Mutating a nanobody against a bacterial DUF4143 domain-containing protein

This site mixes hydrophobic side chains from a helix and neighboring strands with arginines and acidic residues. A binder has to cover the greasy surface while leaving the charged groups with partners or access to water.

The target sequence is MSYYRTPAGVEIDFIIETAKRRPGSDPRVVAVEVKRAERWDRAWEKALLSLSASAGVKVERMIGVYCGTRAYRFGDVQVWPVADFVKALYGGDVF

The starting nanobody (VHH) is DVQLQASGGGSVQAGGSLRLSCVASQNLSGAFSMGWYRQVPGSQRERVALIFKDDPEYAGSVEGRFTISRDNAKNSIYLQMNNLKPEDSAVYYCRADYILIYWGQGTQVTVSS

Predicted complex (target, then binder):
């Protein structure tokens, strides 16, 4: 996992490479933005969308994590309650 | 790693039905979403059906004819394809979005007129 900041100073909490890099290809990543709020604010998706538009990286997933109870899909951004995100972390082989 | 094994493809005449299965090597409770995509040679993969949490979504071209479902006890998702048309012919891939993205190897569906 990696910490990433865009040229405009917008920060992404996590960057996860999804596959081994091949010669001549951009790294493929999952970007995750985490917020402590119980209500999701659509403005927080800007960092994810900015990274997705960047050259030199292929963003395969954009995930928002927050302290509410409902999951949302806003276009290509998936928003997930922290409880469900933690469950996914423990249930996978990622970490 | 999560491994996905897709099966159930085959050849069928137009109007027929097929049921695709995809078995995951890990508990589906860890996946944010799961779905089926398809690809014809020379084209990009297109989304056919998706489950986000418990809510299914479908491409307009298959709505009303295809049904996606999940069986958590079997770590499996399914695509029931009814009233198949020649334009549904493609390699069908299952995909699961855990924190990382995993793809199955695909299963061929061929619909003859």

Residues are numbered sequentially along each chain, not by an antibody scheme, and all mutations are in the binder. Every structure and effect here is computed, and none is confirmed by experiment.

The first mutant is S29→G in CDR1, where serine only grazes target K87. In terms of binding the target, S29→G presumably makes the binder inferior to the starting design. The model cannot place the mutant reliably. So faint a contact explains little, though glycine may loosen the loop.

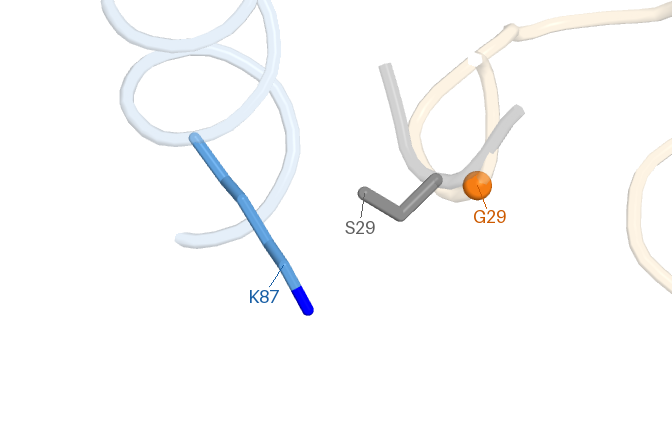
S29→G is overlaid on the earlier pose near target K87, with the old side chain gray, the new one orange and target residues blue. In every panel, a dashed line is a polar contact in that particular model; some don't hold up in repeat predictions, and the text doesn't count them.

E57→P replaces a CDR2 glutamate that forms a salt bridge with target R73. This variant shows poorer predicted binding, and its position on the target is uncertain. Proline has no charge to offer the arginine, which likely accounts for the loss.

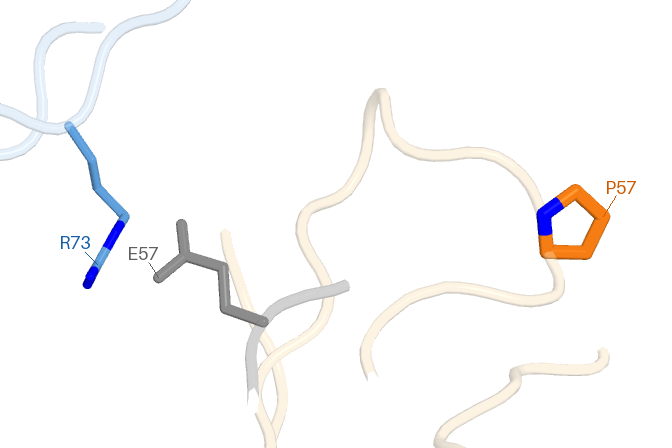
E57→P is overlaid on the earlier pose beside target R73.

I99→D changes a CDR3 isoleucine lying against target F85, A88 and L89. The variant probably binds much worse, by prediction, and no dependable complex emerges. A carboxylate would likely pay heavily to shed its water among these hydrophobic residues.

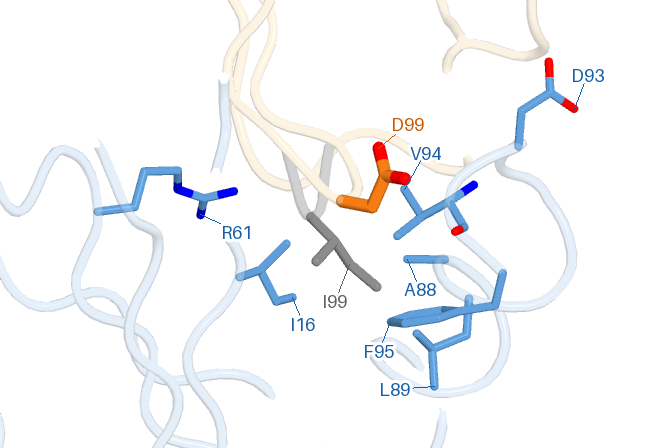
I99→D is overlaid on the earlier pose near target R61, A88 and L89.

I101→D alters a CDR3 residue resting on target E60 and R61. After this mutation, the binder is expected to show a large loss in affinity, and its placement is unresolved. Aspartate might pair with R61, but it plausibly repels E60 and gives up nonpolar contact with both side chains.

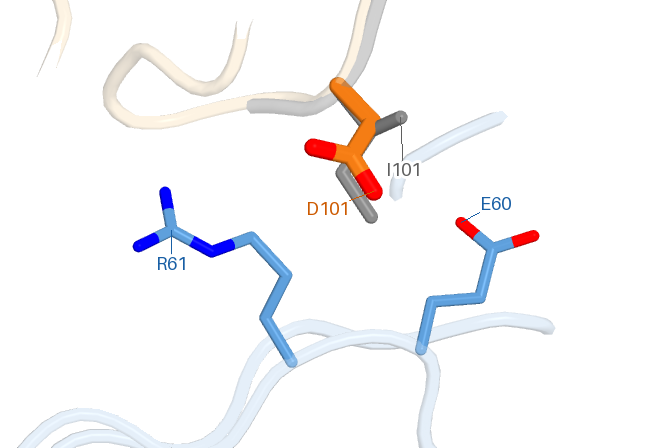
I101→D is overlaid on the earlier pose beside target E60 and R61.

F32→L exchanges a CDR1 ring that contacts target W80 and A88. The model rates this binder far superior, and it becomes the running best. Leucine keeps both contacts and adds target D84. Binder K53 gains a hydrogen bond to the target T69 backbone and binder Y98 reaches target G91 and G92, while binder L50 and D97 ease off target R73 and R61. A smaller hydrophobe seems to let the loops settle more snugly.

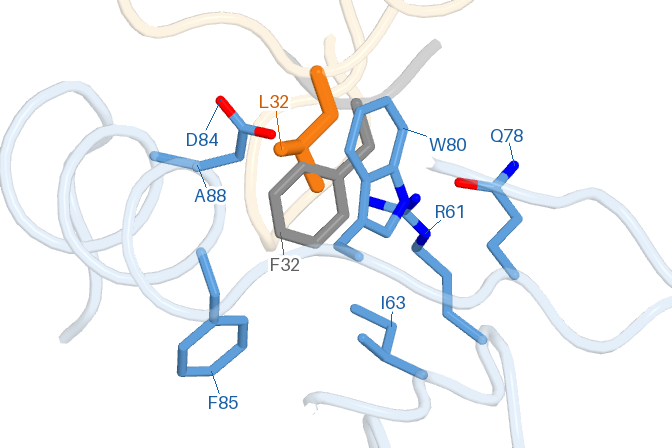
F32→L is shown with target W80, D84 and A88.

D97→E lengthens a CDR3 acid that now only brushes target R61 and Q78. The variant shows much poorer predicted binding and no well-defined binding mode. Charge is conserved and the old contacts are faint, so they do not explain the drop. Aspartate may help shape the loop.

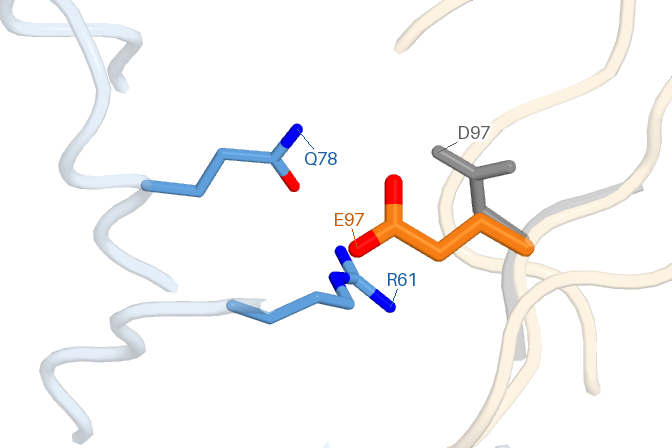
D97→E is overlaid on the earlier pose near target R61 and Q78.

L32→N replaces the leucine against target W80, D84 and A88. The variant is predicted to bind far worse, and the model finds no settled arrangement. Asparagine is similar in size, so its polarity is the likely problem beside the tryptophan ring.

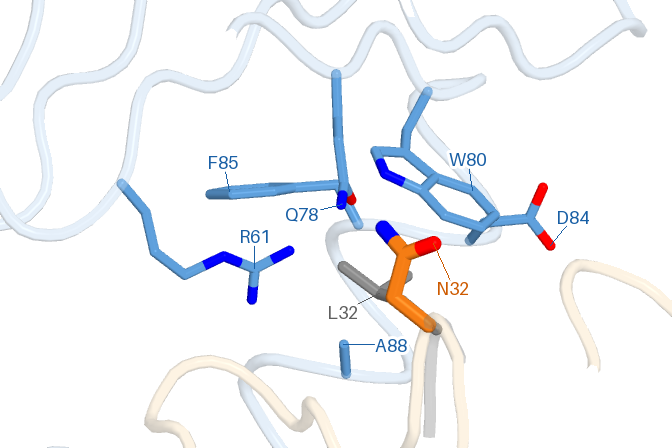
L32→N is overlaid on the earlier pose with target W80, D84 and A88.

G30→V + I99→V changes two loops. Binder G30 in CDR1 skims target K87 and A88, while binder I99 contacts target V30, F85, A88, L89 and V94 and makes a backbone hydrogen bond to R61. The binder shows a predicted gain in affinity, and both mutations join the running best. The new CDR1 valine lies on target K87, A88 and G91. Binder V99 keeps target F85, L89 and R61, and both it and binder L100 gain backbone hydrogen bonds to target D93, though L100 leaves target T18. Added helix coverage and a closer CDR3 backbone could each help, and neither mutation can be credited alone.

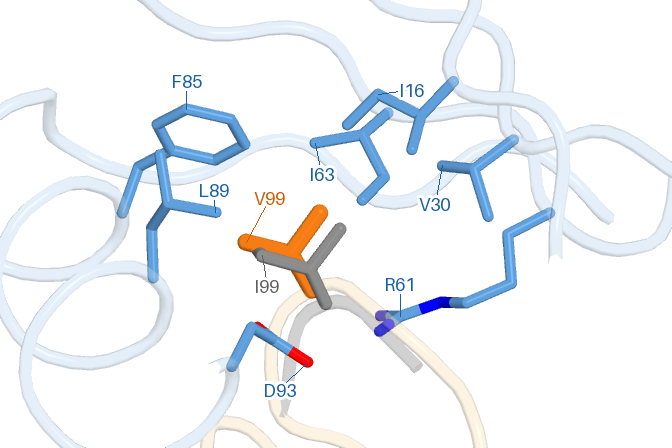
I99→V, one of the pair, is shown with target R61, F85, L89 and D93.

E57→F puts a ring in place of the glutamate paired with target R73. The resulting binder is computed to be far inferior to the running best, with no trustworthy placement. Phenylalanine can stack on arginine, but here that apparently cannot replace the salt bridge.

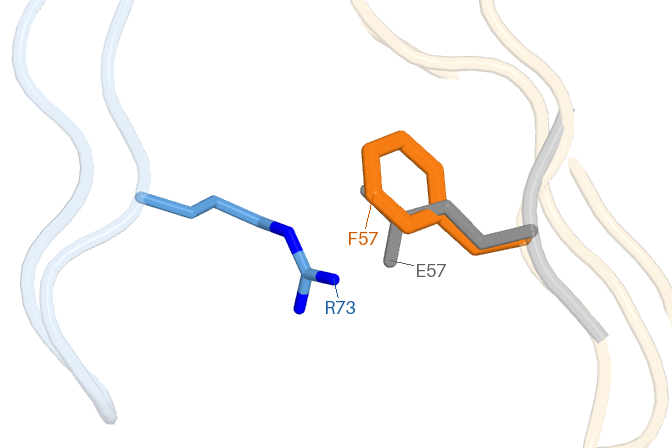
E57→F is overlaid on the earlier pose beside target R73.

F52→S removes a CDR2 ring spanning target A71, Y72, R73, Q78 and W80. The variant shows much poorer predicted binding. Serine just grazes target R73 and W80, binder K53 leaves W80, and the backbone bonds from CDR3 to target D93 disappear. The ring probably steadies the interface well beyond its own patch.

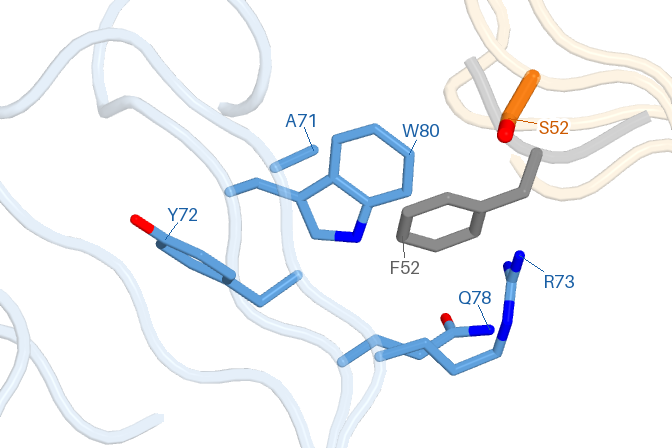
F52→S is shown with target A71, Y72, R73, Q78 and W80.

F52→G strips the same side chain from that patch entirely. In the model, this variant binds far worse. Glycine holds no lasting contact, and binder V30, L32 and K53 lose target A88, D84 and W80, respectively. As with serine, missing bulk is the likely cause.

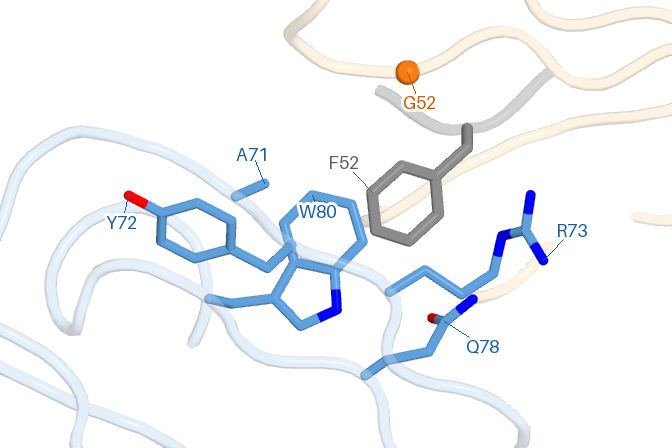
F52→G is shown with target A71, Y72, R73, Q78 and W80.

L32→Y puts an aromatic residue where leucine meets target W80, D84 and A88. A large loss in affinity is predicted. Tyrosine keeps target W80 and D84 but trades A88 for A71. Binder F52 and K53 both lose target W80, and binder V30 loses target A88. The ring seems to crowd its neighbors, consistent with leucine also outdoing phenylalanine.

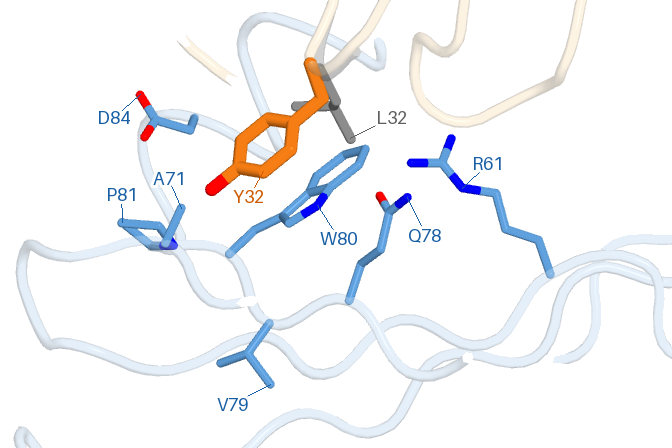
L32→Y is shown with target A71, W80 and D84.

I101→P replaces the CDR3 isoleucine on target E60 and R61. The model finds this binder superior, making it the running best. Proline keeps both contacts, and binder S33 gains a hydrogen bond to target Q78. However, binder K53 loses its salt bridge to target D84, and binder R95 approaches the like-charged target R61. These shifts do not clearly explain the gain, but proline may hold the loop in a suitable shape.

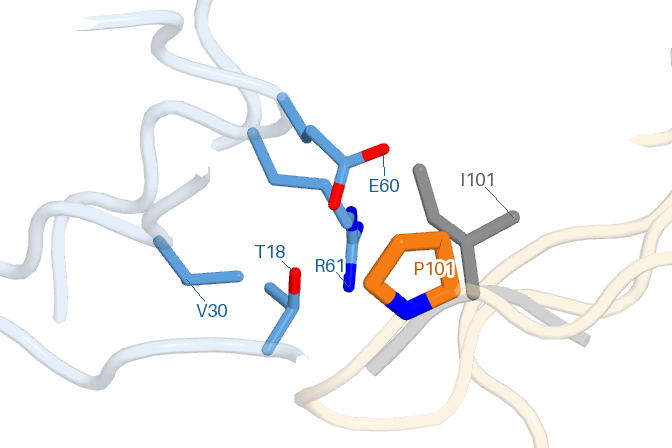
I101→P is shown with target E60 and R61.

V99→P + P101→I moves the proline along CDR3. Binder V99 contacts target F85 and L89 and makes backbone bonds to R61 and D93, while binder P101 rests on target E60 and R61. The variant shows much poorer predicted binding. P99 keeps the hydrophobic contacts and the R61 bond but loses the bond to target D93, plausibly because proline lacks a backbone NH. Binder I101 meets only target R61, and binder S33 loses target Q78. Undoing the earlier gain at 101 probably contributes too.

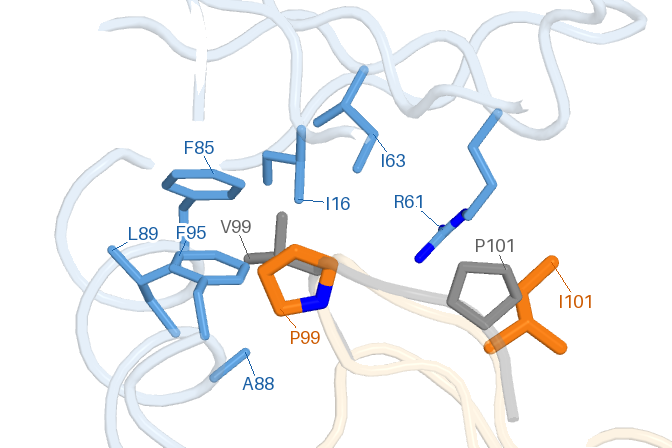
V99→P + P101→I is shown with target R61, F85, A88 and L89.

F52→M + R95→A alters the CDR2 ring on target A71, Y72, R73, Q78 and W80, along with the CDR3 arginine near target R61. The variant is predicted to bind worse. Methionine reaches the same residues and alanine removes the charge clash, but binder V30, L50 and V99 lose their links to target A88, R73 and D93. A flexible chain may fit less well than a ring, or the arginine may support CDR3. The pair leaves this open.

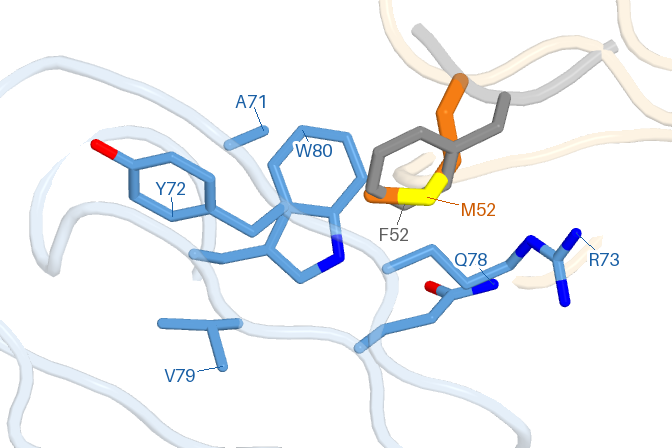
F52→M, one of the pair, is shown with target A71, Y72, R73, Q78 and W80.

V99→R + L100→T changes adjacent CDR3 hydrophobes. Binder V99 sits on target F85 and L89, binder L100 sits on target I16, V30 and D93, and both make backbone bonds to D93. The binder is expected to show a large loss in affinity, and the model cannot locate it with confidence. Burying a charge and shrinking the leucine to a polar residue could each be costly.

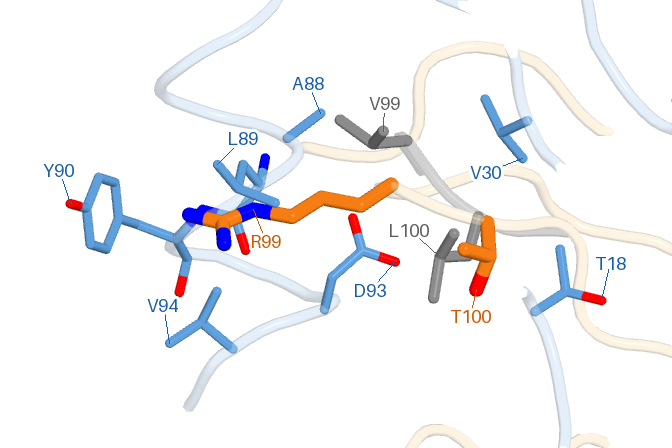
V99→R + L100→T is overlaid on the earlier pose near target V30, L89 and D93.

The overall best design carries G30→V + F32→L + I99→V + I101→P. It is predicted to bind far better than the start, with a confidently modelled interface.

Its sequence is DVQLQASGGGSVQAGGSLRLSCVASQNLSVALSMGWYRQVPGSQRERVALIFKDDPEYAGSVEGRFTISRDNAKNSIYLQMNNLKPEDSAVYYCRADYVLPYWGQGTQVTVSS

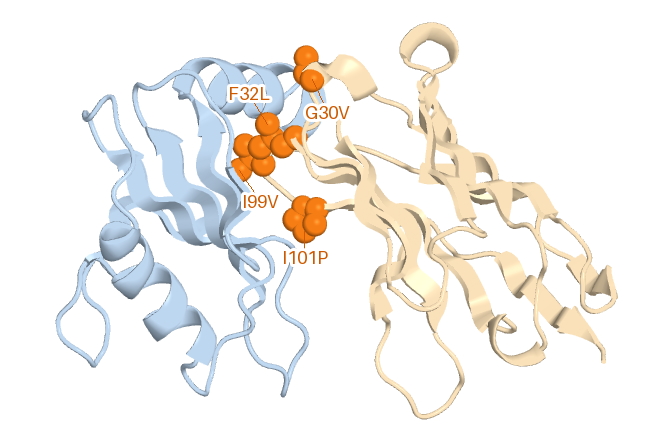
The final complex shows the target in pale blue and the binder in pale orange, with side chains that differ from the start as orange spheres.

The predictions favor compact hydrophobes along the target helix: binder L32 against target W80 and A88, and the jointly introduced valines at binder 30 and 99 against target K87, A88 and G91 and target F85 and L89, respectively. Binder L100 covers target I16 and V30, while the CDR3 backbone bonds to target R61 and D93. The predictions also favor phenylalanine at binder 52 across the patch around target Y72 and W80, glutamate at 57 facing target R73, proline at 101 against target E60 and R61, and keeping S29 and D97.

In the binder, they argue against polar or aromatic residues at 32, small residues at 52, losing the acid at 57, aspartate at 101, and charge or, less certainly, proline at 99.